The target was a DUF1993 domain-containing protein from Enterobacterales.

Target sequence: MSASLYVSTAAQYVRGLENLSALLEKGANWAKEKGLSEDAVLNSRLAEDMFPLARQVQIVSDISKGAVARLAGLTPPAYEDNEKTFEELQGRIAKTLEFIRSVKPEQLEGDDERPIVVKMRTGELNFTAKQYVMDFATPNVFFHITTTYAILRHEGVNLGKTDFLGAF

Starting minibinder sequence: SEEEKLSESAKDLLKEIVETLKKILKKEKEELKGKSKKEKKEIKKKSKRKRKNYLQEVAMMPLKEFEYEDALDLYKKAADKVLN

Every structure and outcome here was predicted by computation, and none was measured in the lab.

## Mutant 1: Leu63His

Let's begin in a binder loop, where Leu63 rested against the target's Lys119 and Met120. With Leu63His, predicted affinity improved greatly, and this mutant became the parent, the design on which further mutations were made.

The histidine only grazed Lys119, and elsewhere binder Lys23 no longer sat near the like-charged target Arg45. Perhaps a polar side chain suited this loop better, but the contacts did not really explain so large a gain.

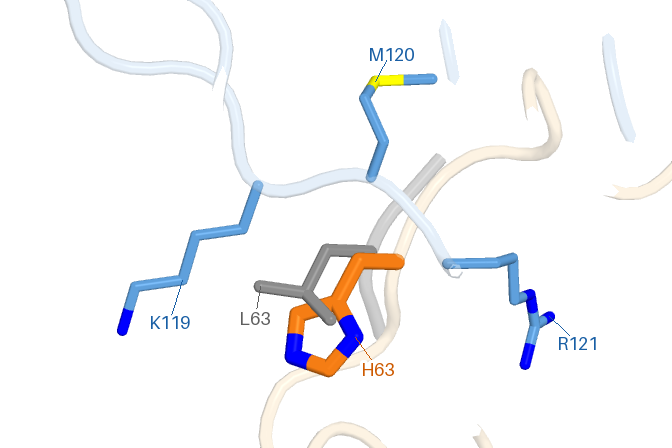
Leu63His beside target Lys119, Met120 and Arg121, with the old side chain gray, the new one orange and target residues blue. Only one of the repeated predictions is pictured each time, with dashes for its possible hydrogen bonds; the text goes by what most predictions agree on, which may be fewer bonds.

## Mutant 2: Ser7Asn, Glu57Met, Glu67Met

In the parent, Ser7 brushed target Glu80, Glu57 in helix 2 lay against target Phe51, and the loop residue Glu67 had no regular partner. When these mutations went in, predicted affinity fell sharply, and the parent stayed.

The mutant could not be placed reliably on the target. Removing two negative charges may have mattered, but we cannot single out any one mutation.

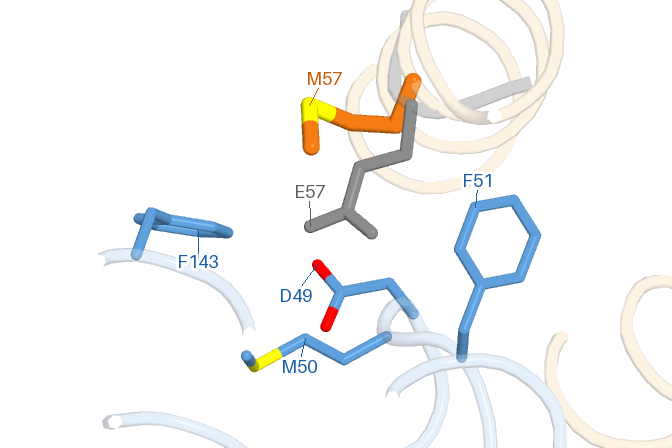
Glu57Met, overlaid on the parent's pose, with target Asp49, Met50, Phe51 and Phe143.

## Mutant 3: Asp12Asn

Now to the binder's first helix, where Asp12 made no lasting contact with the target. Asp12Asn yielded a binder expected to grip about as firmly as the parent, and it was not kept.

The new amide hydrogen-bonded to the backbone of target Asp81, and binder Ile24 settled against target Glu48. An exposed hydrogen bond competes with water, which may be why this one bought so little.

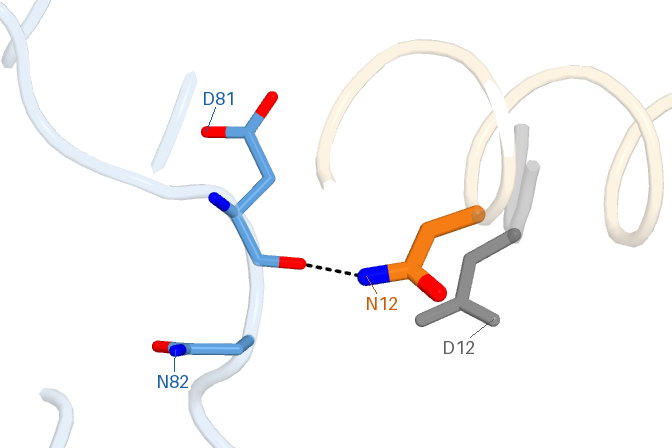
Asp12Asn beside target Asp81 and Asn82.

## Mutant 4: Tyr75Leu

Tyr75, in the binder's third helix, also lacked a consistent target partner. With Tyr75Leu, predicted affinity was compromised, so the tyrosine stayed.

Leucine found no partner either, and nearby binder Leu72 lost its contact with target Arg121. The larger ring may have supported its neighbor, so a residue could matter without steadily touching the target itself.

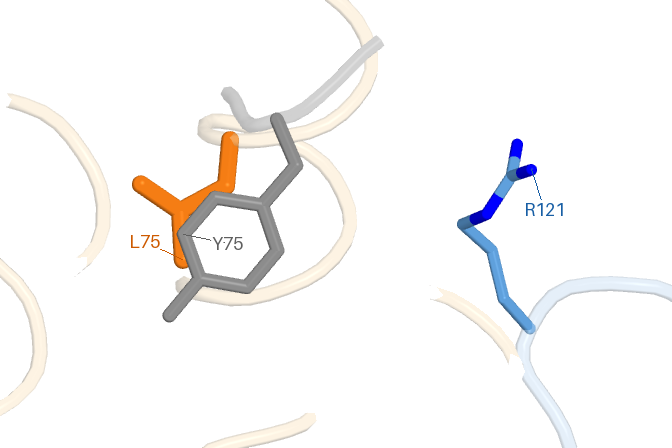
Tyr75Leu shown with target Arg121.

## Mutant 5: Glu8Ser, Asn53Glu, Met61Leu

Here, the parent's Glu8 skimmed target Glu80, its Asn53 in helix 2 hydrogen-bonded to target Asp49, and its loop residue Met61 leaned on target Phe51 and Arg55. Once these mutations were introduced, modelled affinity dropped steeply, and they were discarded.

Ser8 still skimmed Glu80, and Leu61 met target Phe51, Ile59 and Arg121. Glu53 lost the hydrogen bond and hardly reached Asp49. Repulsion between those two acids was a plausible cause, though it was not isolated.

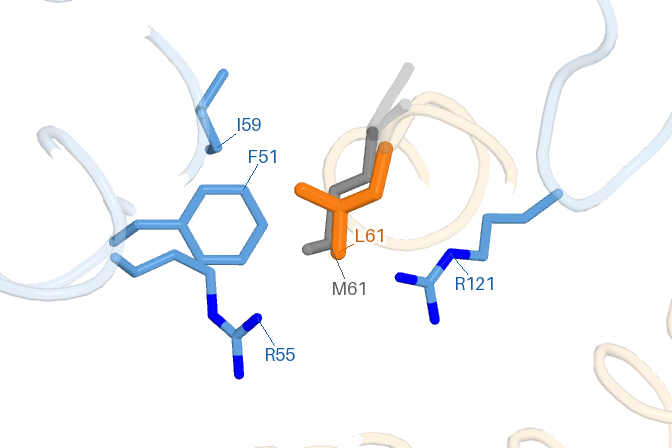
Met61Leu among target Phe51, Arg55, Ile59 and Arg121.

## Mutant 6: Lys23Gly, Phe66Asp, Leu72Tyr

On the binder, Lys23 in helix 1 had no stable target contact, Phe66 in the loop touched target Ala78, and Leu72 in helix 3 touched target Arg121. The mutations yielded a binder predicted to grip more firmly, and it became the parent.

Neither Gly23 nor Asp66 engaged the target steadily, but Tyr72 covered both Arg121 and target Thr122. Binder Ile24 and Lys50 gained packing against target Glu48 as Lys27 lost it, and binder Glu65 reached target Thr75. Aromatic rings pair well with arginine, so tyrosine may have helped, but the credit belonged to the set.

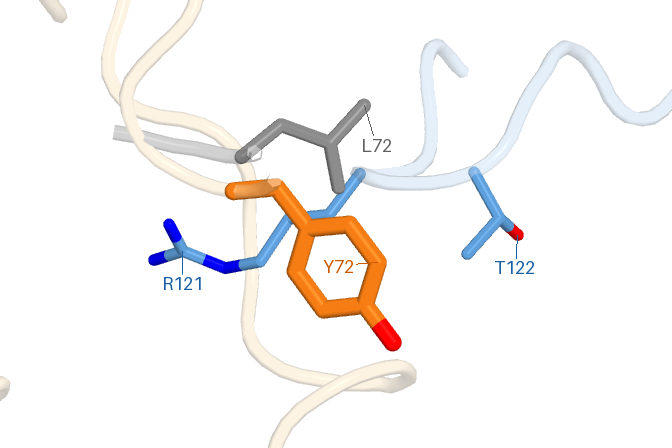
Leu72Tyr beside target Arg121 and Thr122.

## Mutant 7: Glu16Leu, Ile24Trp, Lys27Ile

These mutations all lay along binder helix 1. Glu16 touched target Pro52 and formed a salt bridge with target Arg55, Ile24 sat against target Glu48 and Asp49, and Lys27 paired with that same Glu48. Predicted affinity for this mutant was severely compromised, and it was dropped.

No dependable binding arrangement emerged. The likely trouble was trading charge pairs for greasy side chains while pushing a bulky tryptophan against a polar loop.

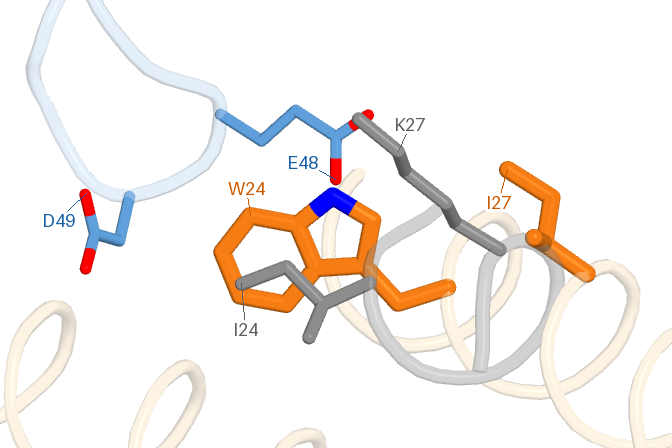
Ile24Trp and Lys27Ile with target Glu48 and Asp49.

## Mutant 8: Pro62Asp, Tyr72Arg, Tyr75Phe

The binder's loop residue Pro62 nestled against target Ile59 and Asp62, its backbone hydrogen-bonded to target Arg121. Binder Tyr72 covered target Arg121 and Thr122, while Tyr75 just brushed that arginine. When the mutations went in, computed affinity fell, and the parent stood.

Asp62 of the binder kept the backbone bond but exchanged its packing for a salt bridge with target Arg70. Arg72 and Phe75 both lay against Arg121, although Arg72 gave up Thr122. Lost packing and adjacent positive charges may have outweighed the new bridge.

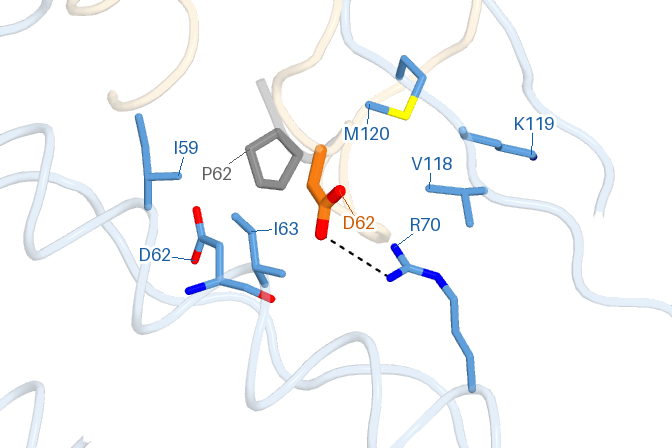
Pro62Asp with target Ile59, Asp62, Arg70, Val118 and Met120.

## Mutant 9: Asp12Asn, Tyr54Phe, Tyr68Pro

Of these binder positions, only Tyr54 in helix 2 consistently touched the target, at Asp49 and Phe51. The combination yielded a binder expected to hold on more tightly, and all three mutations passed into the new parent.

Phe54 kept the same partners, suggesting the hydroxyl was dispensable. Asn12 hydrogen-bonded to the backbone of target Glu80 and Asp81, while Pro68, with no steady contact, may have stiffened its loop. Among other shifts, binder Leu13 gained contact with Phe51 as binder Val58 lost it. Asp12Asn alone had been neutral, so the gain probably needed its companions or the newer background.

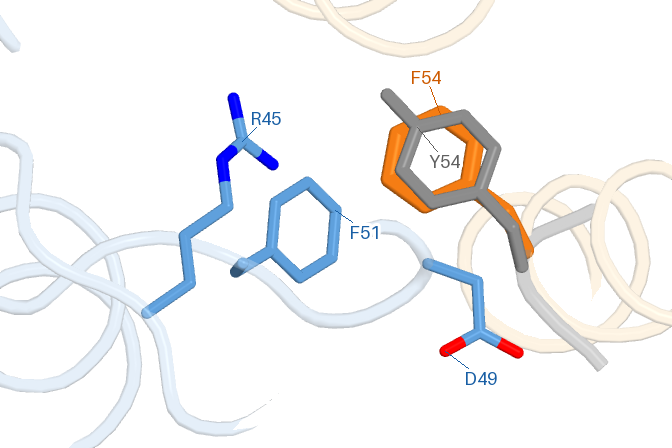
Tyr54Phe beside target Arg45, Asp49 and Phe51.

## Mutant 10: Lys27Arg

In this parent, Lys27 of helix 1 rested on target Glu48. When Lys27Arg went into the binder, predicted affinity held roughly level, and the lysine was retained.

Arginine preserved the contact and added a salt bridge to Glu48. Presumably the cost of pulling those charges out of water offset their attraction.

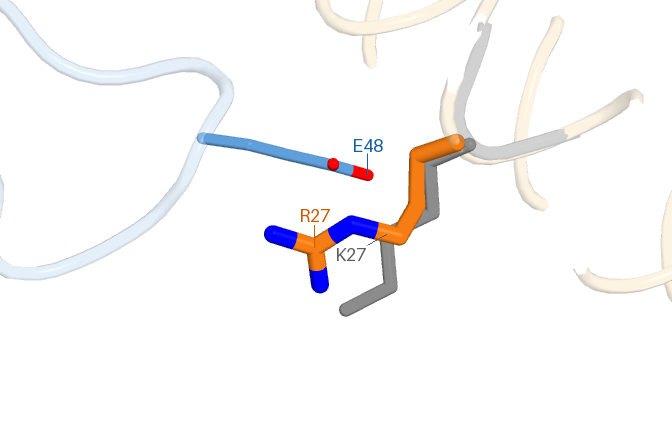
Lys27Arg beside target Glu48.

## Mutant 11: Lys50Ile, His63Phe, Glu65Asp

Binder Lys50, in helix 2, touched target Asp49 and bridged to target Glu48. In the binder's loop, His63 lay against target Lys119, bonded backbone to backbone, and Glu65 paired with target Lys65 while touching Ala78. This mutant was modelled to grip less firmly than the parent and was set aside.

Phe63 kept the backbone bond and spread onto target Met120 and Arg121. However, Ile50 merely touched Glu48, and the shorter Asp65 only grazed target Thr75 and Pro76. Binder Thr20 and Ile24 lost packing too. The added contacts apparently could not repay these losses, including the salt bridges.

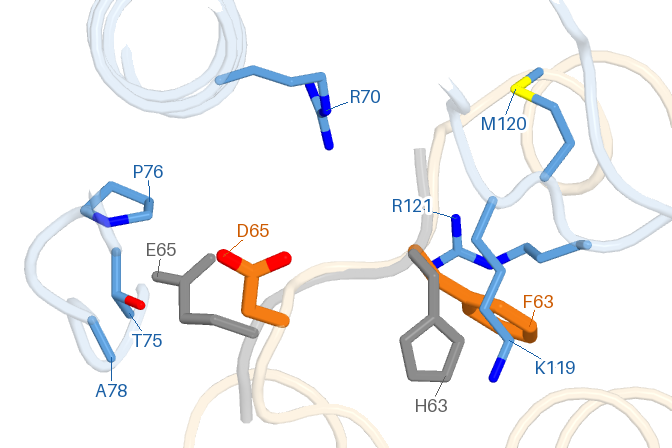
His63Phe and Glu65Asp with target Thr75, Pro76, Ala78, Lys119, Met120 and Arg121.

## Mutant 12: Leu13Gln, Lys27Arg, Glu67Asp

The parent's Leu13, in helix 1, fitted against target Phe51 and Arg55. Its Lys27 touched target Glu48, and its Glu67 formed a salt bridge with target Arg121. The mutations yielded a binder with a weaker predicted grip, and none was kept.

Gln13 hydrogen-bonded to Arg55 and Arg121 but left Phe51, and Asp67 scarcely reached Arg121. Arg27 again bridged to Glu48. Since Lys27Arg alone was neutral, suspicion fell on the lost hydrophobic contact and the shortened acid.

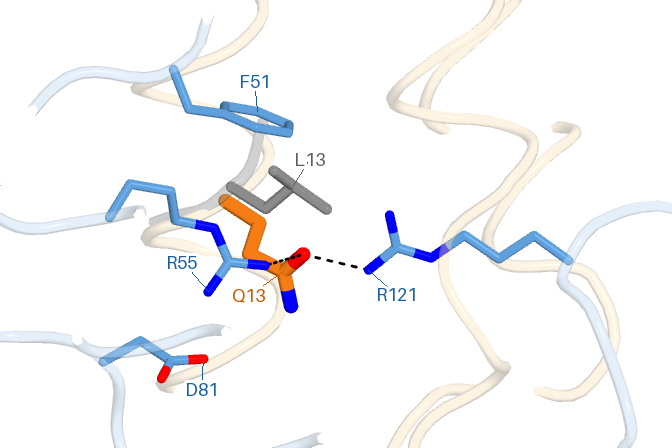
Leu13Gln among target Phe51, Arg55, Asp81 and Arg121.

## Mutant 13: Leu13Ile

What about swapping binder Leu13, which lay against target Phe51 and Arg55, for its isomer? With Leu13Ile, computed affinity declined, and leucine stayed.

Isoleucine lost Phe51 and made only glancing contact with target Arg55, Asp81 and Arg121. Binder Glu16 also moved its salt bridge from Arg55 to target Arg45. Both side chains are hydrophobic, so shape was the likely issue: isoleucine branches closer to the backbone.

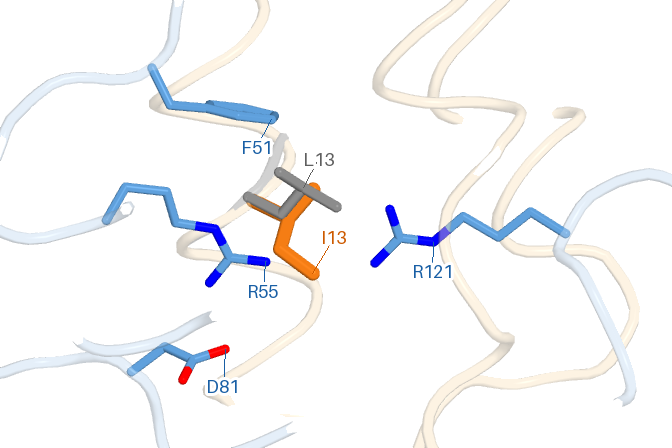
Leu13Ile among target Phe51, Arg55, Asp81 and Arg121.

## Mutant 14: Thr20Lys, Ile24Arg, Glu67Arg

In binder helix 1, Thr20 hydrogen-bonded to target Arg45, and Ile24 lay across target Glu48 and Asp49. Binder Glu67 paired with target Arg121. When these mutations were added, predicted affinity plunged, leaving the parent in place.

The mutant's position on the target was too uncertain to read contacts from. Positive charges at positions 20 and 67 would have faced arginines, making repulsion a reasonable guess.

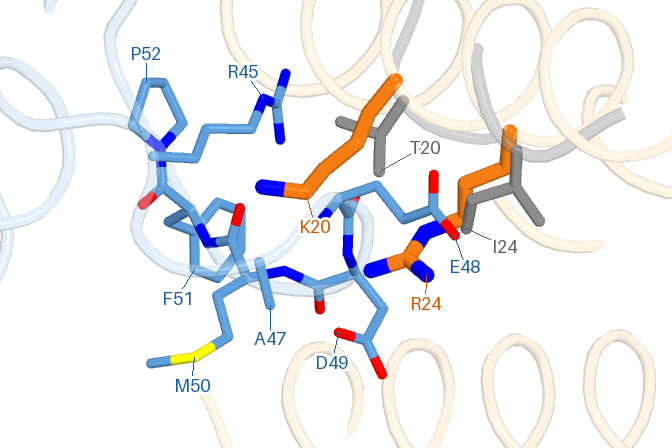
Ile24Arg and Thr20Lys, overlaid on the parent's pose, with target Arg45, Glu48, Asp49 and Phe51.

## Mutant 15: Glu57Leu, Pro62Glu, His63Leu

Binder Glu57 touched target Phe51, binder Pro62 now sat among target Val118, Met120 and Phe136, and binder His63 ran alongside target Lys119. The resulting mutant was expected to hold the target less firmly, and it was not carried forward.

Both leucines preserved their predecessors' contacts. Glu62 bridged to target Arg70 but lost Met120, while binder Leu13 and Thr20 lost packing. An acid probably suited this hydrophobic patch poorly, and undoing Leu63His may have added to the cost.

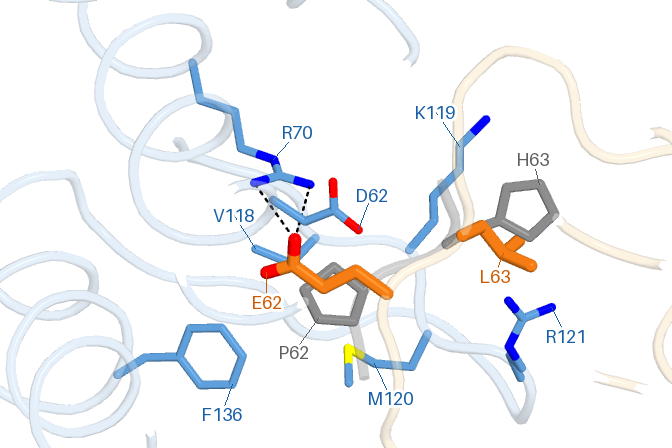
Pro62Glu and His63Leu with target Arg70, Val118, Lys119, Met120 and Phe136.

## Mutant 16: Glu57Ala, Ala59Tyr, Pro62Trp

In binder helix 2, Glu57 leaned on target Phe51, and Ala59 lightly touched target Met120, Arg121 and Thr122. Binder Pro62 occupied that same hydrophobic patch. Predicted affinity for this mutant was badly compromised, and the parent remained.

No trustworthy model of the complex resulted. Two large rings may have crowded the interface while alanine gave up contact with Phe51, but their effects could not be separated.

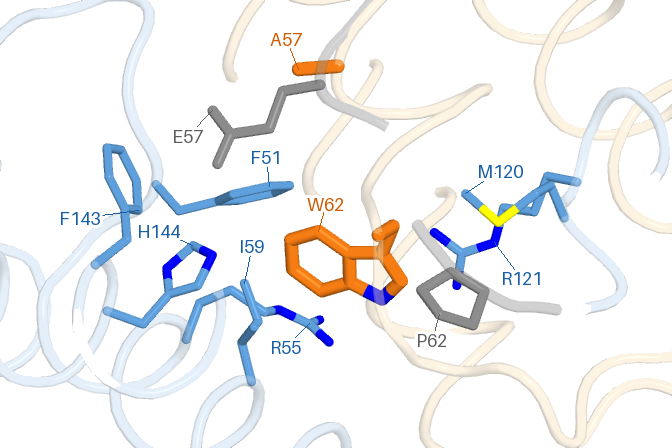
Pro62Trp and Glu57Ala, overlaid on the parent's pose, with target Phe51, Arg55, Ile59, Met120 and Arg121.

## What the target wanted

The best design overall was mutant 9, predicted to bind far better than the start. It carried Asp12Asn, Lys23Gly, Tyr54Phe, Leu63His, Phe66Asp, Tyr68Pro and Leu72Tyr.

Final sequence: SEEEKLSESAKNLLKEIVETLKGILKKEKEELKGKSKKEKKEIKKKSKRKRKNFLQEVAMMPHKEDEPEDAYDLYKKAADKVLN

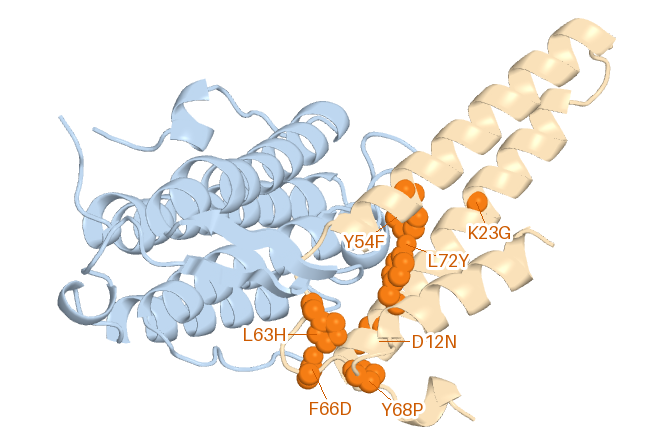
The final complex, with the target pale blue, the binder pale orange and side chains that differ from the start as orange spheres.

So what should you take away? Around target Phe51, the predictions favored well-fitted hydrophobic binder residues: Leu13, Phe54 and Met61, with leucine preferred over isoleucine at 13. Along the target strand from Val118 to Met120, they favored compact Pro62 and polar His63 in the binder, with aromatic Tyr72 and Tyr75 against target Arg121.

Around that packing, they favored complementary charges: binder Glu16, Glu65 and Glu67 facing target Arg55, Lys65 and Arg121, binder Lys50 facing target Glu48, and binder Lys64 facing target Asp62 and Asp81. Binder Thr20 supplied a hydrogen bond to target Arg45.

They argued against acids at binder positions 53 and 62, shorter acids at 65 and 67, positive charges at 20 and 67, and bulky replacements at 24, 59 and 62, although all those warnings came from combined mutations. Above all, they favored preserving the existing fit, because an extra hydrogen bond or salt bridge was no guarantee of better predicted binding.